The target is a leucine-rich repeat domain superfamily protein from Pentapetalae.

Target sequence: MLKLRWTNLSGLVPLFLSQLTNLNFLDLSFNNLTGSITLELAKLTKLGALHLDRNKLIGTIPESFGAFIENDPDLYLSHNRLTGDIPKSLGYIKFTVIDFSRNQLTGDFSMFFWDK

Starting antibody Fv: VH: QVQLQQSDAELVKPGASVKISCKASGYTSKRNPIHWAKQKPEQGLEWIGYIDLNDGETKYNEKFKGKATLTADKSSSTAYMQLNSLTSEDSAVYFCKRYYEQHWGQGTTLTVSS VL: DIQMTQSPASLSVSVGETVTITCRASENVDKLVAWYQQKQGKSPQLLVYATVLLADGVPSRFSGSGSGTQYSLKINSLQSEDFGSYYCQHTLRYPYTFGGGTRLEIK

The two are predicted to dock like this:
Amino acid sequence: MLKLRWTNLSGLVPLFLSQLTNLNFLDLSFNNLTGSITLELAKLTKLGALHLDRNKLIGTIPESFGAFIENDPDLYLSHNRLTGDIPKSLGYIKFTVIDFSRNQLTGDFSMFFWDK
Amino acid sequence: QVQLQQSDAELVKPGASVKISCKASGYTSKRNPIHWAKQKPEQGLEWIGYIDLNDGETKYNEKFKGKATLTADKSSSTAYMQLNSLTSEDSAVYFCKRYYEQHWGQGTTLTVSS
Amino acid sequence: DIQMTQSPASLSVSVGETVTITCRASENVDKLVAWYQQKQGKSPQLLVYATVLLADGVPSRFSGSGSGTQYSLKINSLQSEDFGSYYCQHTLRYPYTFGGGTRLEIK
């Protein structure tokens, strides 16, 4: 478990976090993180929850997040500047909680209601 | 340390049933699926299905429905695969794995011989 | 079902060469492709997942690439311990089918 919320983090999501492959919880919410979500965060395949909400993240949700098919993490990406379509691969994951609100995302959200 | 330990090799007659075990140890996430694969000699791998050790949810490759039955014992963290009505086509090595773990179970060799 | 067509079926190469193995999916698999190495008499081991992510402890001479229906595993500067069989697998939706395999042999 690693919580770094409200710590005035700025710049990119730290790449070294992707090396902590035994993490079950990661919270970087309420910071000033910028740039794109690094695709290497998908290496954290034991996560039960990922909080990146309330930052200044841009770009798309990485297609590599489809690798969360075995851990089904709660995924909080709200209140960022994310754009583009939500990757179709996420529609095959049995999410309990996803929150993409308050971004500029597009795409077909019906995929999260398919019978998996 | 070994995270998935499978039961020993089996030699059985056609028409019998067999139950292969896969004992899981070490850290698990809130979901805990154990996948199974079949590999015949000098042939490729086939995905059989999975069982989630936490809630017993199963999914099967349609090809193996009726042949394989996946069960689990939560208290011992053990997944089981029962293979029914065995024929020589069922002779193979059977592996269990956690998805995205580097190391699979060591494999269980099944030989179906008259 | 999604089919994975792997090529070549076998390769004879020397230590130090660069090798590329390919898999073609019958439909877009959204970069959810894994690669495994299996040495003779052993269980397969994960090398790469989500097309590009290296499993822990896998040397950087291994790399994956691809998108849509076309995927590759590349081994730069082949080492003697790299000989064996390689398999791709898609993990988009059930069933998670494997490619037919590639046997990598010493020339």

None of these binders was made or tested, so every structure and binding effect here is a prediction.

Round 1 tried VH R31I (numbering is sequential along each chain, and residues without a VH or VL label are the target's). In CDR-H1, the arginine had lain against Glu70 and formed a salt bridge with Asp72. The edit was predicted to be highly damaging and was dropped. Isoleucine found no steady contact, and neighbouring VH Lys30 lost its bonds to Asp72 and Asp74. This acidic patch probably needs a polar partner.

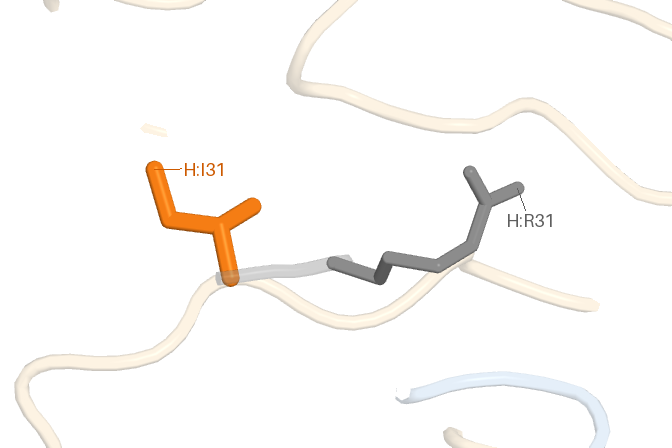
VH R31I, with the old side chain in gray, overlaid on the new pose, and the new one in orange; target residues, blue in the close-ups, are too distant to be drawn. Here and below, any dashes link polar atoms that lie close in one sampled model; the text counts only contacts that most of the models share.

Round 2 made VL D30Y/L53I. The CDR-L1 aspartate had hydrogen-bonded to Ser89 while sitting near the like-charged Glu63, and the CDR-L2 leucine had rested on Glu40, Ala42 and Lys43. The pair was predicted to be tolerated, without a gain, so the starting design stayed. Tyrosine leaned on Lys88 and Ser89, and isoleucine on Leu39 and Lys43. New packing and relief from repulsion may have offset the lost hydrogen bonds.

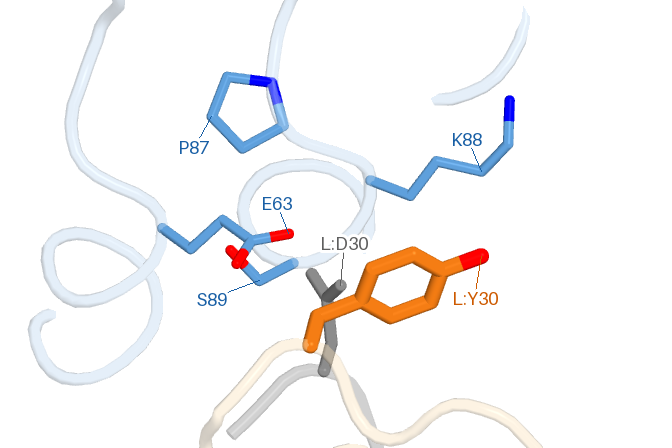
VL D30Y beside Glu63, Pro87, Lys88 and Ser89.

Round 3 introduced VL K31S/L54E. The lysine had formed a salt bridge with Glu63, while the leucine only grazed Lys43. Predicted to be advantageous, this pair became the best design so far. Serine hydrogen-bonded to Glu63, and glutamate remained at the fringe of Lys43. A short hydrogen-bond donor may suit Glu63, or the added negative charge may complement Lys43, but neither edit was tried alone.

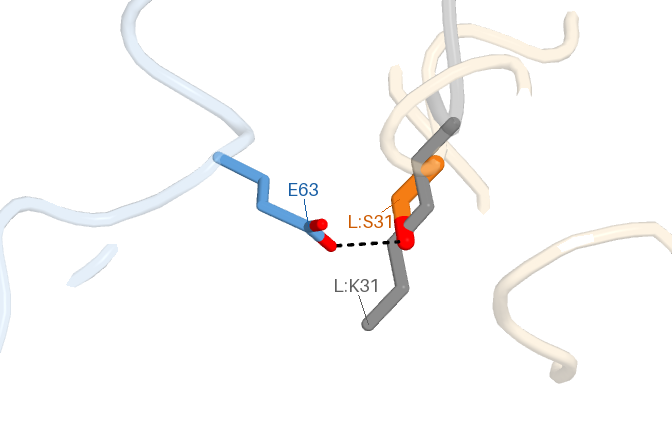
VL K31S beside Glu63.

Round 4 combined VL D30Y/L53Q. The aspartate now touched Glu63 and bonded to the backbone of Lys88 and Ser89, and the leucine still covered Glu40, Ala42 and Lys43. The prediction was that these edits were damaging, and they were discarded. Tyrosine kept the packing without the bonds, and VL Glu27 and VL Asn28 let go of Lys88. Glutamine bonded to the Leu39 backbone but left Glu40 and Ala42. Since D30Y had been tolerated earlier, suspicion fell on the polar glutamine, though the background had also changed.

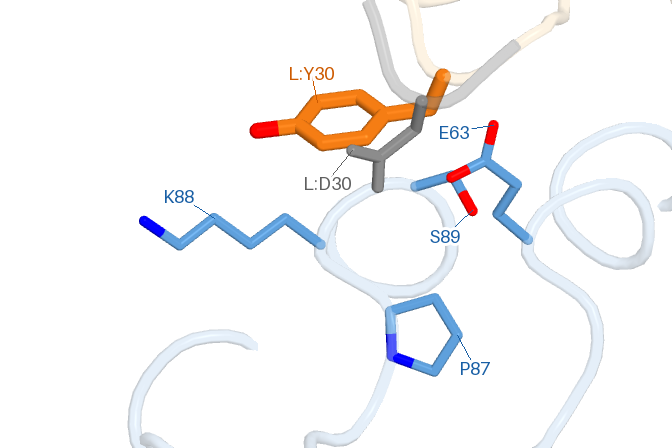
VL D30Y with Glu63, Pro87, Lys88 and Ser89.

Round 5 paired VH Y99R with VL L53I. The CDR-H3 tyrosine had lain against Glu70, and the leucine against Glu40, Ala42 and Lys43. Together the edits were predicted to be tolerated, and neither was kept. Arginine formed a salt bridge with Glu70 and bonded to the Ile69 backbone, while isoleucine again shifted toward Leu39. The cost of stripping water from two charged groups may have cancelled the bridge's benefit.

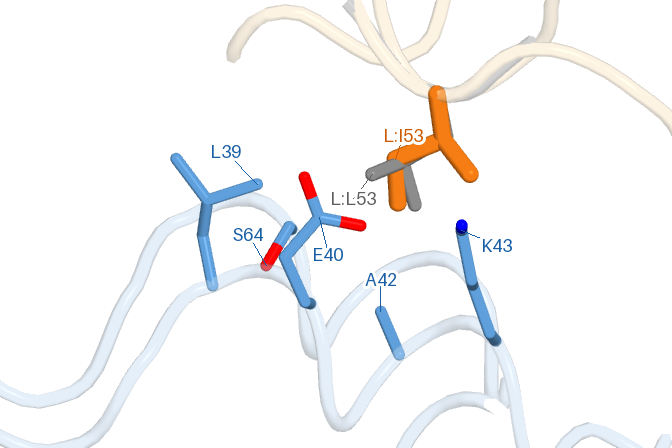
VL L53I among Leu39, Glu40, Ala42, Lys43 and Ser64.

Round 6 tested VH R31H, replacing an arginine that touched Glu70 and Asn71 and paired with Asp72. Histidine was predicted to be tolerated, leaving the best design so far unchanged. Its side chain hydrogen-bonded to Asp72, and its backbone to that of Glu70. Set beside the isoleucine result, this suggested that a hydrogen-bond donor can stand in for the salt bridge.

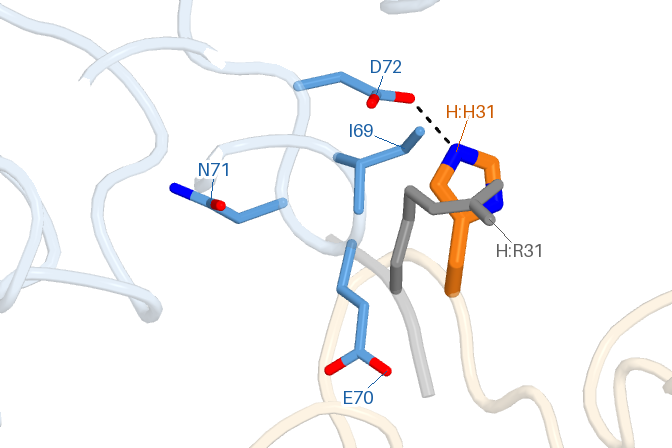
VH R31H near Ile69, Glu70, Asn71 and Asp72.

Round 7 made VL D30P/S31G, removing the aspartate that held the Lys88 and Ser89 backbone and the serine that bonded to Glu63. This combination was predicted to be damaging and was set aside. Proline touched only Ser89, glycine hardly reached Glu63, and VL Glu27 and VL Asn28 lost Lys88. With neither new residue offering a polar side chain, CDR-L1 was probably left poorly anchored.

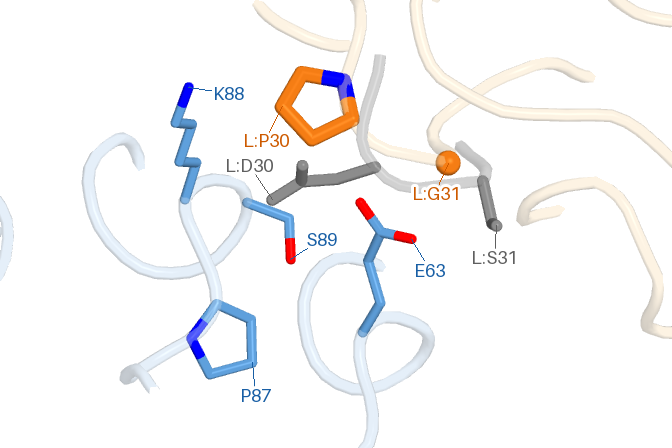
VL D30P/S31G near Glu63, Pro87, Lys88 and Ser89.

Round 8 replaced the same two residues, and their bonds to Glu63, Lys88 and Ser89, with VL D30S/S31P. The pair was predicted to be tolerated but was not adopted. The Lys88 contacts vanished again, yet the new serine took over the hydrogen bond to Glu63, with proline nestled alongside. Keeping a donor for Glu63 may explain the difference from round 7.

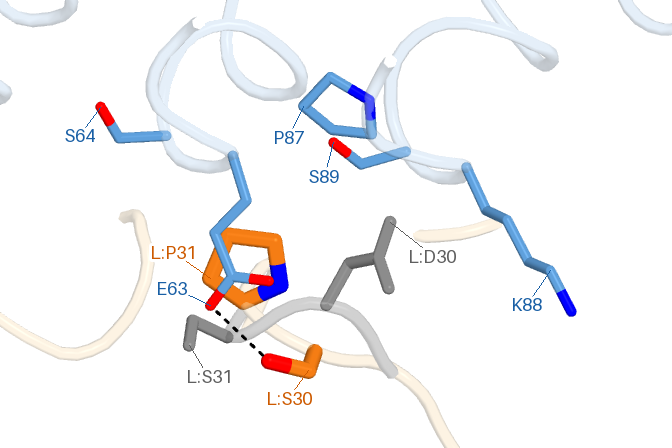
VL D30S/S31P near Glu63, Ser64, Pro87, Lys88 and Ser89.

Round 9 moved to the framework with VL Y49E, where the tyrosine had only brushed Lys43 and Thr45. The prediction was for a tolerated edit with no real gain, and tyrosine stayed. Glutamate also remained peripheral, forming no salt bridge with Lys43. Small gains and losses elsewhere seemed to balance.

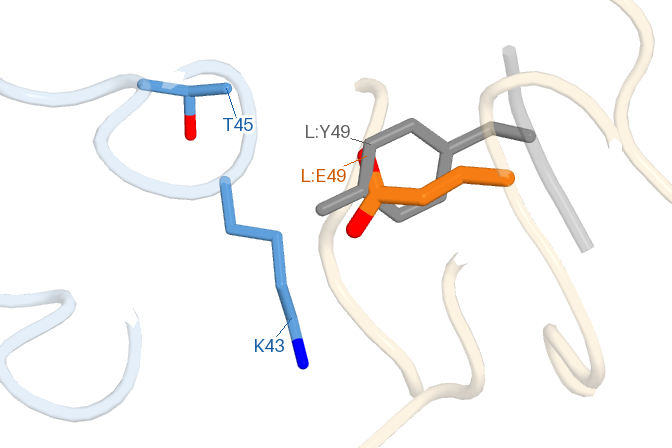
VL Y49E near Lys43 and Thr45.

Round 10 joined VH Y27K with VL L32F. The tyrosine had skimmed Lys46, and the leucine had sat against Gly66. The two were predicted to be severely damaging and were rejected. Lysine made no lasting contact, while phenylalanine spread over Gly66, Ile69, Ser89 and Tyr92. Salt bridges to Asp72, Lys88 and Lys94 disappeared elsewhere. The bulky ring may have displaced the binder, or the lysine may have unsettled CDR-H1; the pair could not distinguish these.

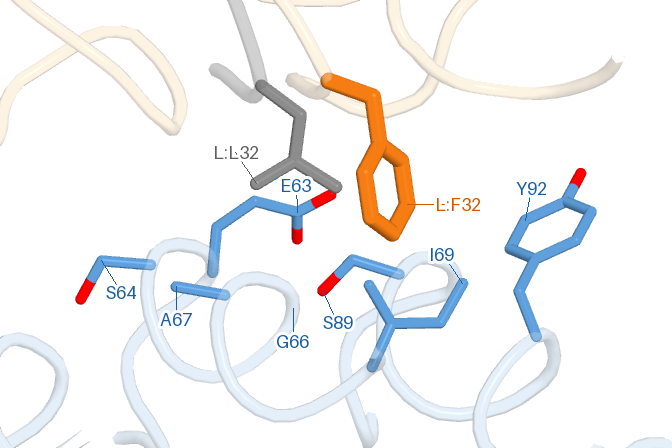
VL L32F among Glu63, Ser64, Gly66, Ala67, Ile69, Ser89 and Tyr92.

Round 11 tried VL L92I in CDR-L3, where leucine had contacted Lys88, Ser89 and Tyr92. The swap was predicted to be tolerated and was not carried forward. Isoleucine retained only Tyr92, and CDR-L1 lost bonds to Lys88, but a new salt bridge between VH Glu101 and Lys46 may have helped compensate.

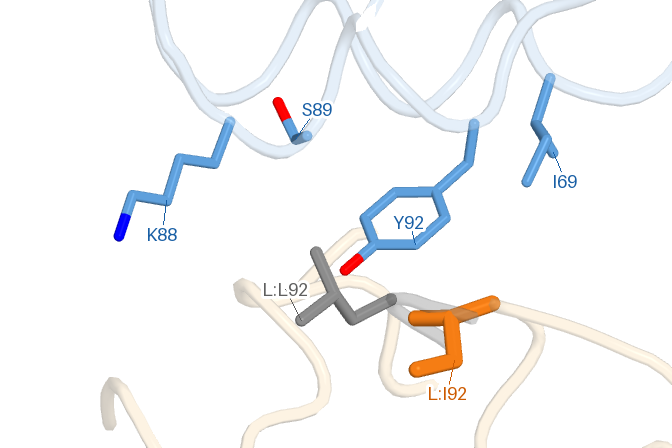
VL L92I near Ile69, Lys88, Ser89 and Tyr92.

In round 12 the edit was VL N28I, at a residue that bonded to Lys88 through its backbone. It was predicted to be tolerated, and asparagine stayed. Isoleucine kept that bond, which probably explains why the side chain mattered little, even though VL Glu27 lost its salt bridge to Lys88.

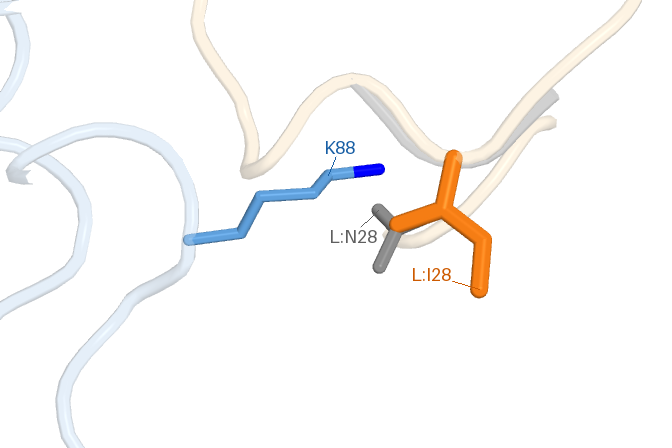
VL N28I beside Lys88.

Round 13 tested VL R93Y. The arginine had rested on Tyr92, close to the like-charged Lys88. Tyrosine was predicted to be tolerated, with no gain to keep. It too lay against Tyr92, suggesting that either side chain could supply this contact and that the repulsion had cost little.

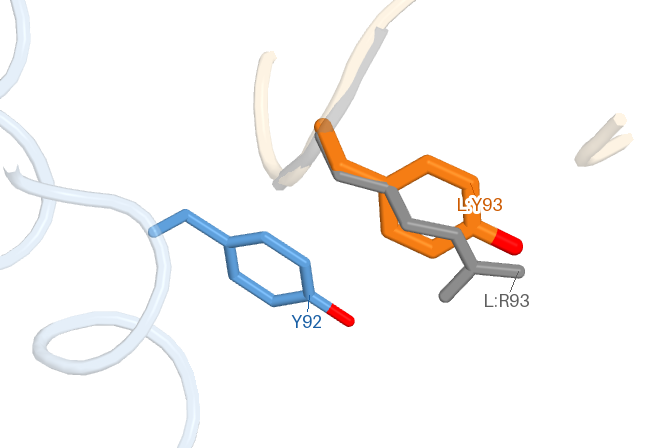
VL R93Y beside Tyr92.

Round 14 combined VH R31H/Y99L. The arginine had spanned Glu70, Asn71 and its salt-bridge partner Asp72, and the tyrosine had flanked Glu70. These edits were predicted to be advantageous, and both entered the best design so far. Histidine bonded to Asp72 and leucine kept the Glu70 contact, although VH Tyr100 lost several contacts. Because R31H alone had made little difference, the gain probably came from the leucine or the combination. A smaller side chain may fit better here, but the contacts offered no clear explanation.

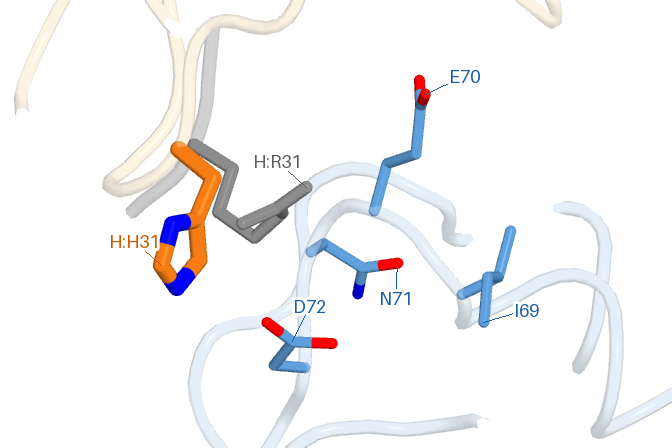
VH R31H with Ile69, Glu70, Asn71 and Asp72.

Round 15 made VL L53N, changing the leucine that lay across Glu40, Ala42 and Lys43. Asparagine was predicted to be damaging, so leucine remained. Only the Lys43 contact survived. Together with the glutamine and isoleucine variants, this suggested that the site prefers a nonpolar side chain, which can cover alanine and the hydrocarbon stems of the charged residues.

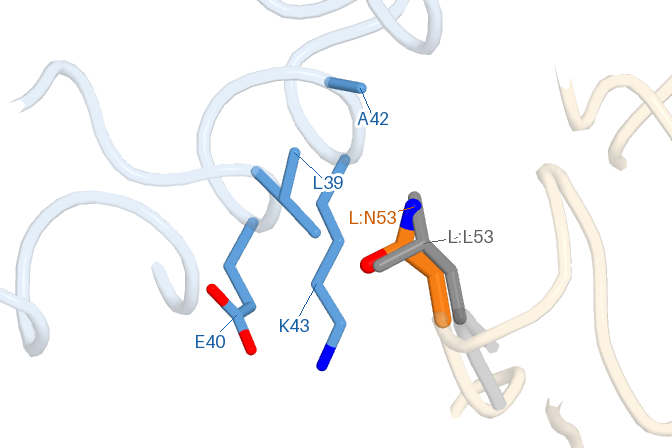
VL L53N near Leu39, Glu40, Ala42 and Lys43.

Round 16 tried VH P33Y, at a CDR-H1 proline that touched Glu70. The edit was predicted to be advantageous and was kept. Tyrosine also lay against Glu70, while VH Tyr100 regained Thr45 and VL Ser31 settled against Glu63. The larger ring may cover Glu70 more fully, though it gained no new partner.

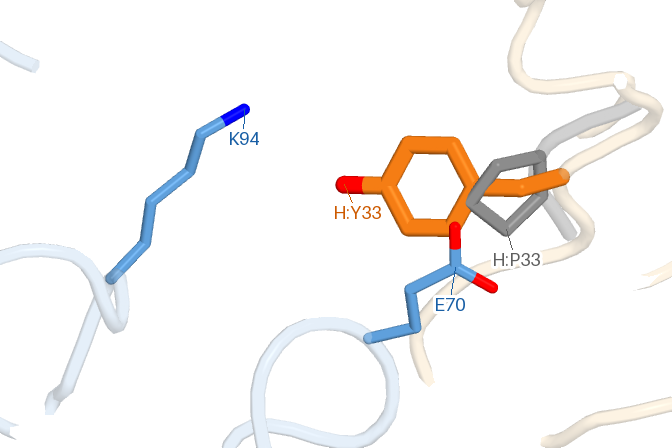
VH P33Y near Glu70 and Lys94.

The best design overall carried VH R31H/P33Y/Y99L and VL K31S/L54E. It was predicted to be far better than the start, with a confidently modelled interface.

Final sequence: VH: QVQLQQSDAELVKPGASVKISCKASGYTSKHNYIHWAKQKPEQGLEWIGYIDLNDGETKYNEKFKGKATLTADKSSSTAYMQLNSLTSEDSAVYFCKRLYEQHWGQGTTLTVSS VL: DIQMTQSPASLSVSVGETVTITCRASENVDSLVAWYQQKQGKSPQLLVYATVLEADGVPSRFSGSGSGTQYSLKINSLQSEDFGSYYCQHTLRYPYTFGGGTRLEIK

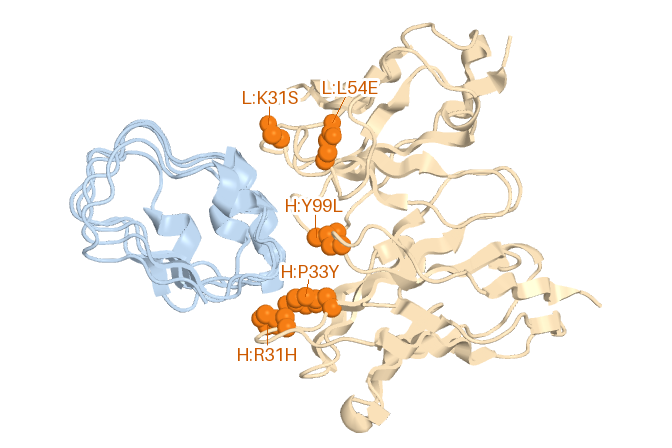
The final complex, with the target in pale blue, the binder in pale orange and the changed side chains as orange spheres.

Against this target, the predictions favor meeting the acidic patch with polar groups: histidine or arginine at VH 31 for Asp72, and VH Lys30 for Asp72 and Asp74. Around Glu70, they favor tyrosine at VH 33 and probably leucine at VH 99, alongside the hydrogen bond from VH His35. VH Glu57 pairs with Lys94 and VH Tyr100 covers Thr45 and Ala67, though neither was varied.

In VL, they favor a small hydrogen-bond donor for Glu63 at position 31 or 30, and leucine or isoleucine at 53. Positions 28, 49, 92 and 93 each accepted a substitute without a predicted gain. The changes to avoid are isoleucine at VH 31, polar amides at VL 53, removing both polar side chains at VL 30 and 31, and the combination of VH Y27K with VL L32F.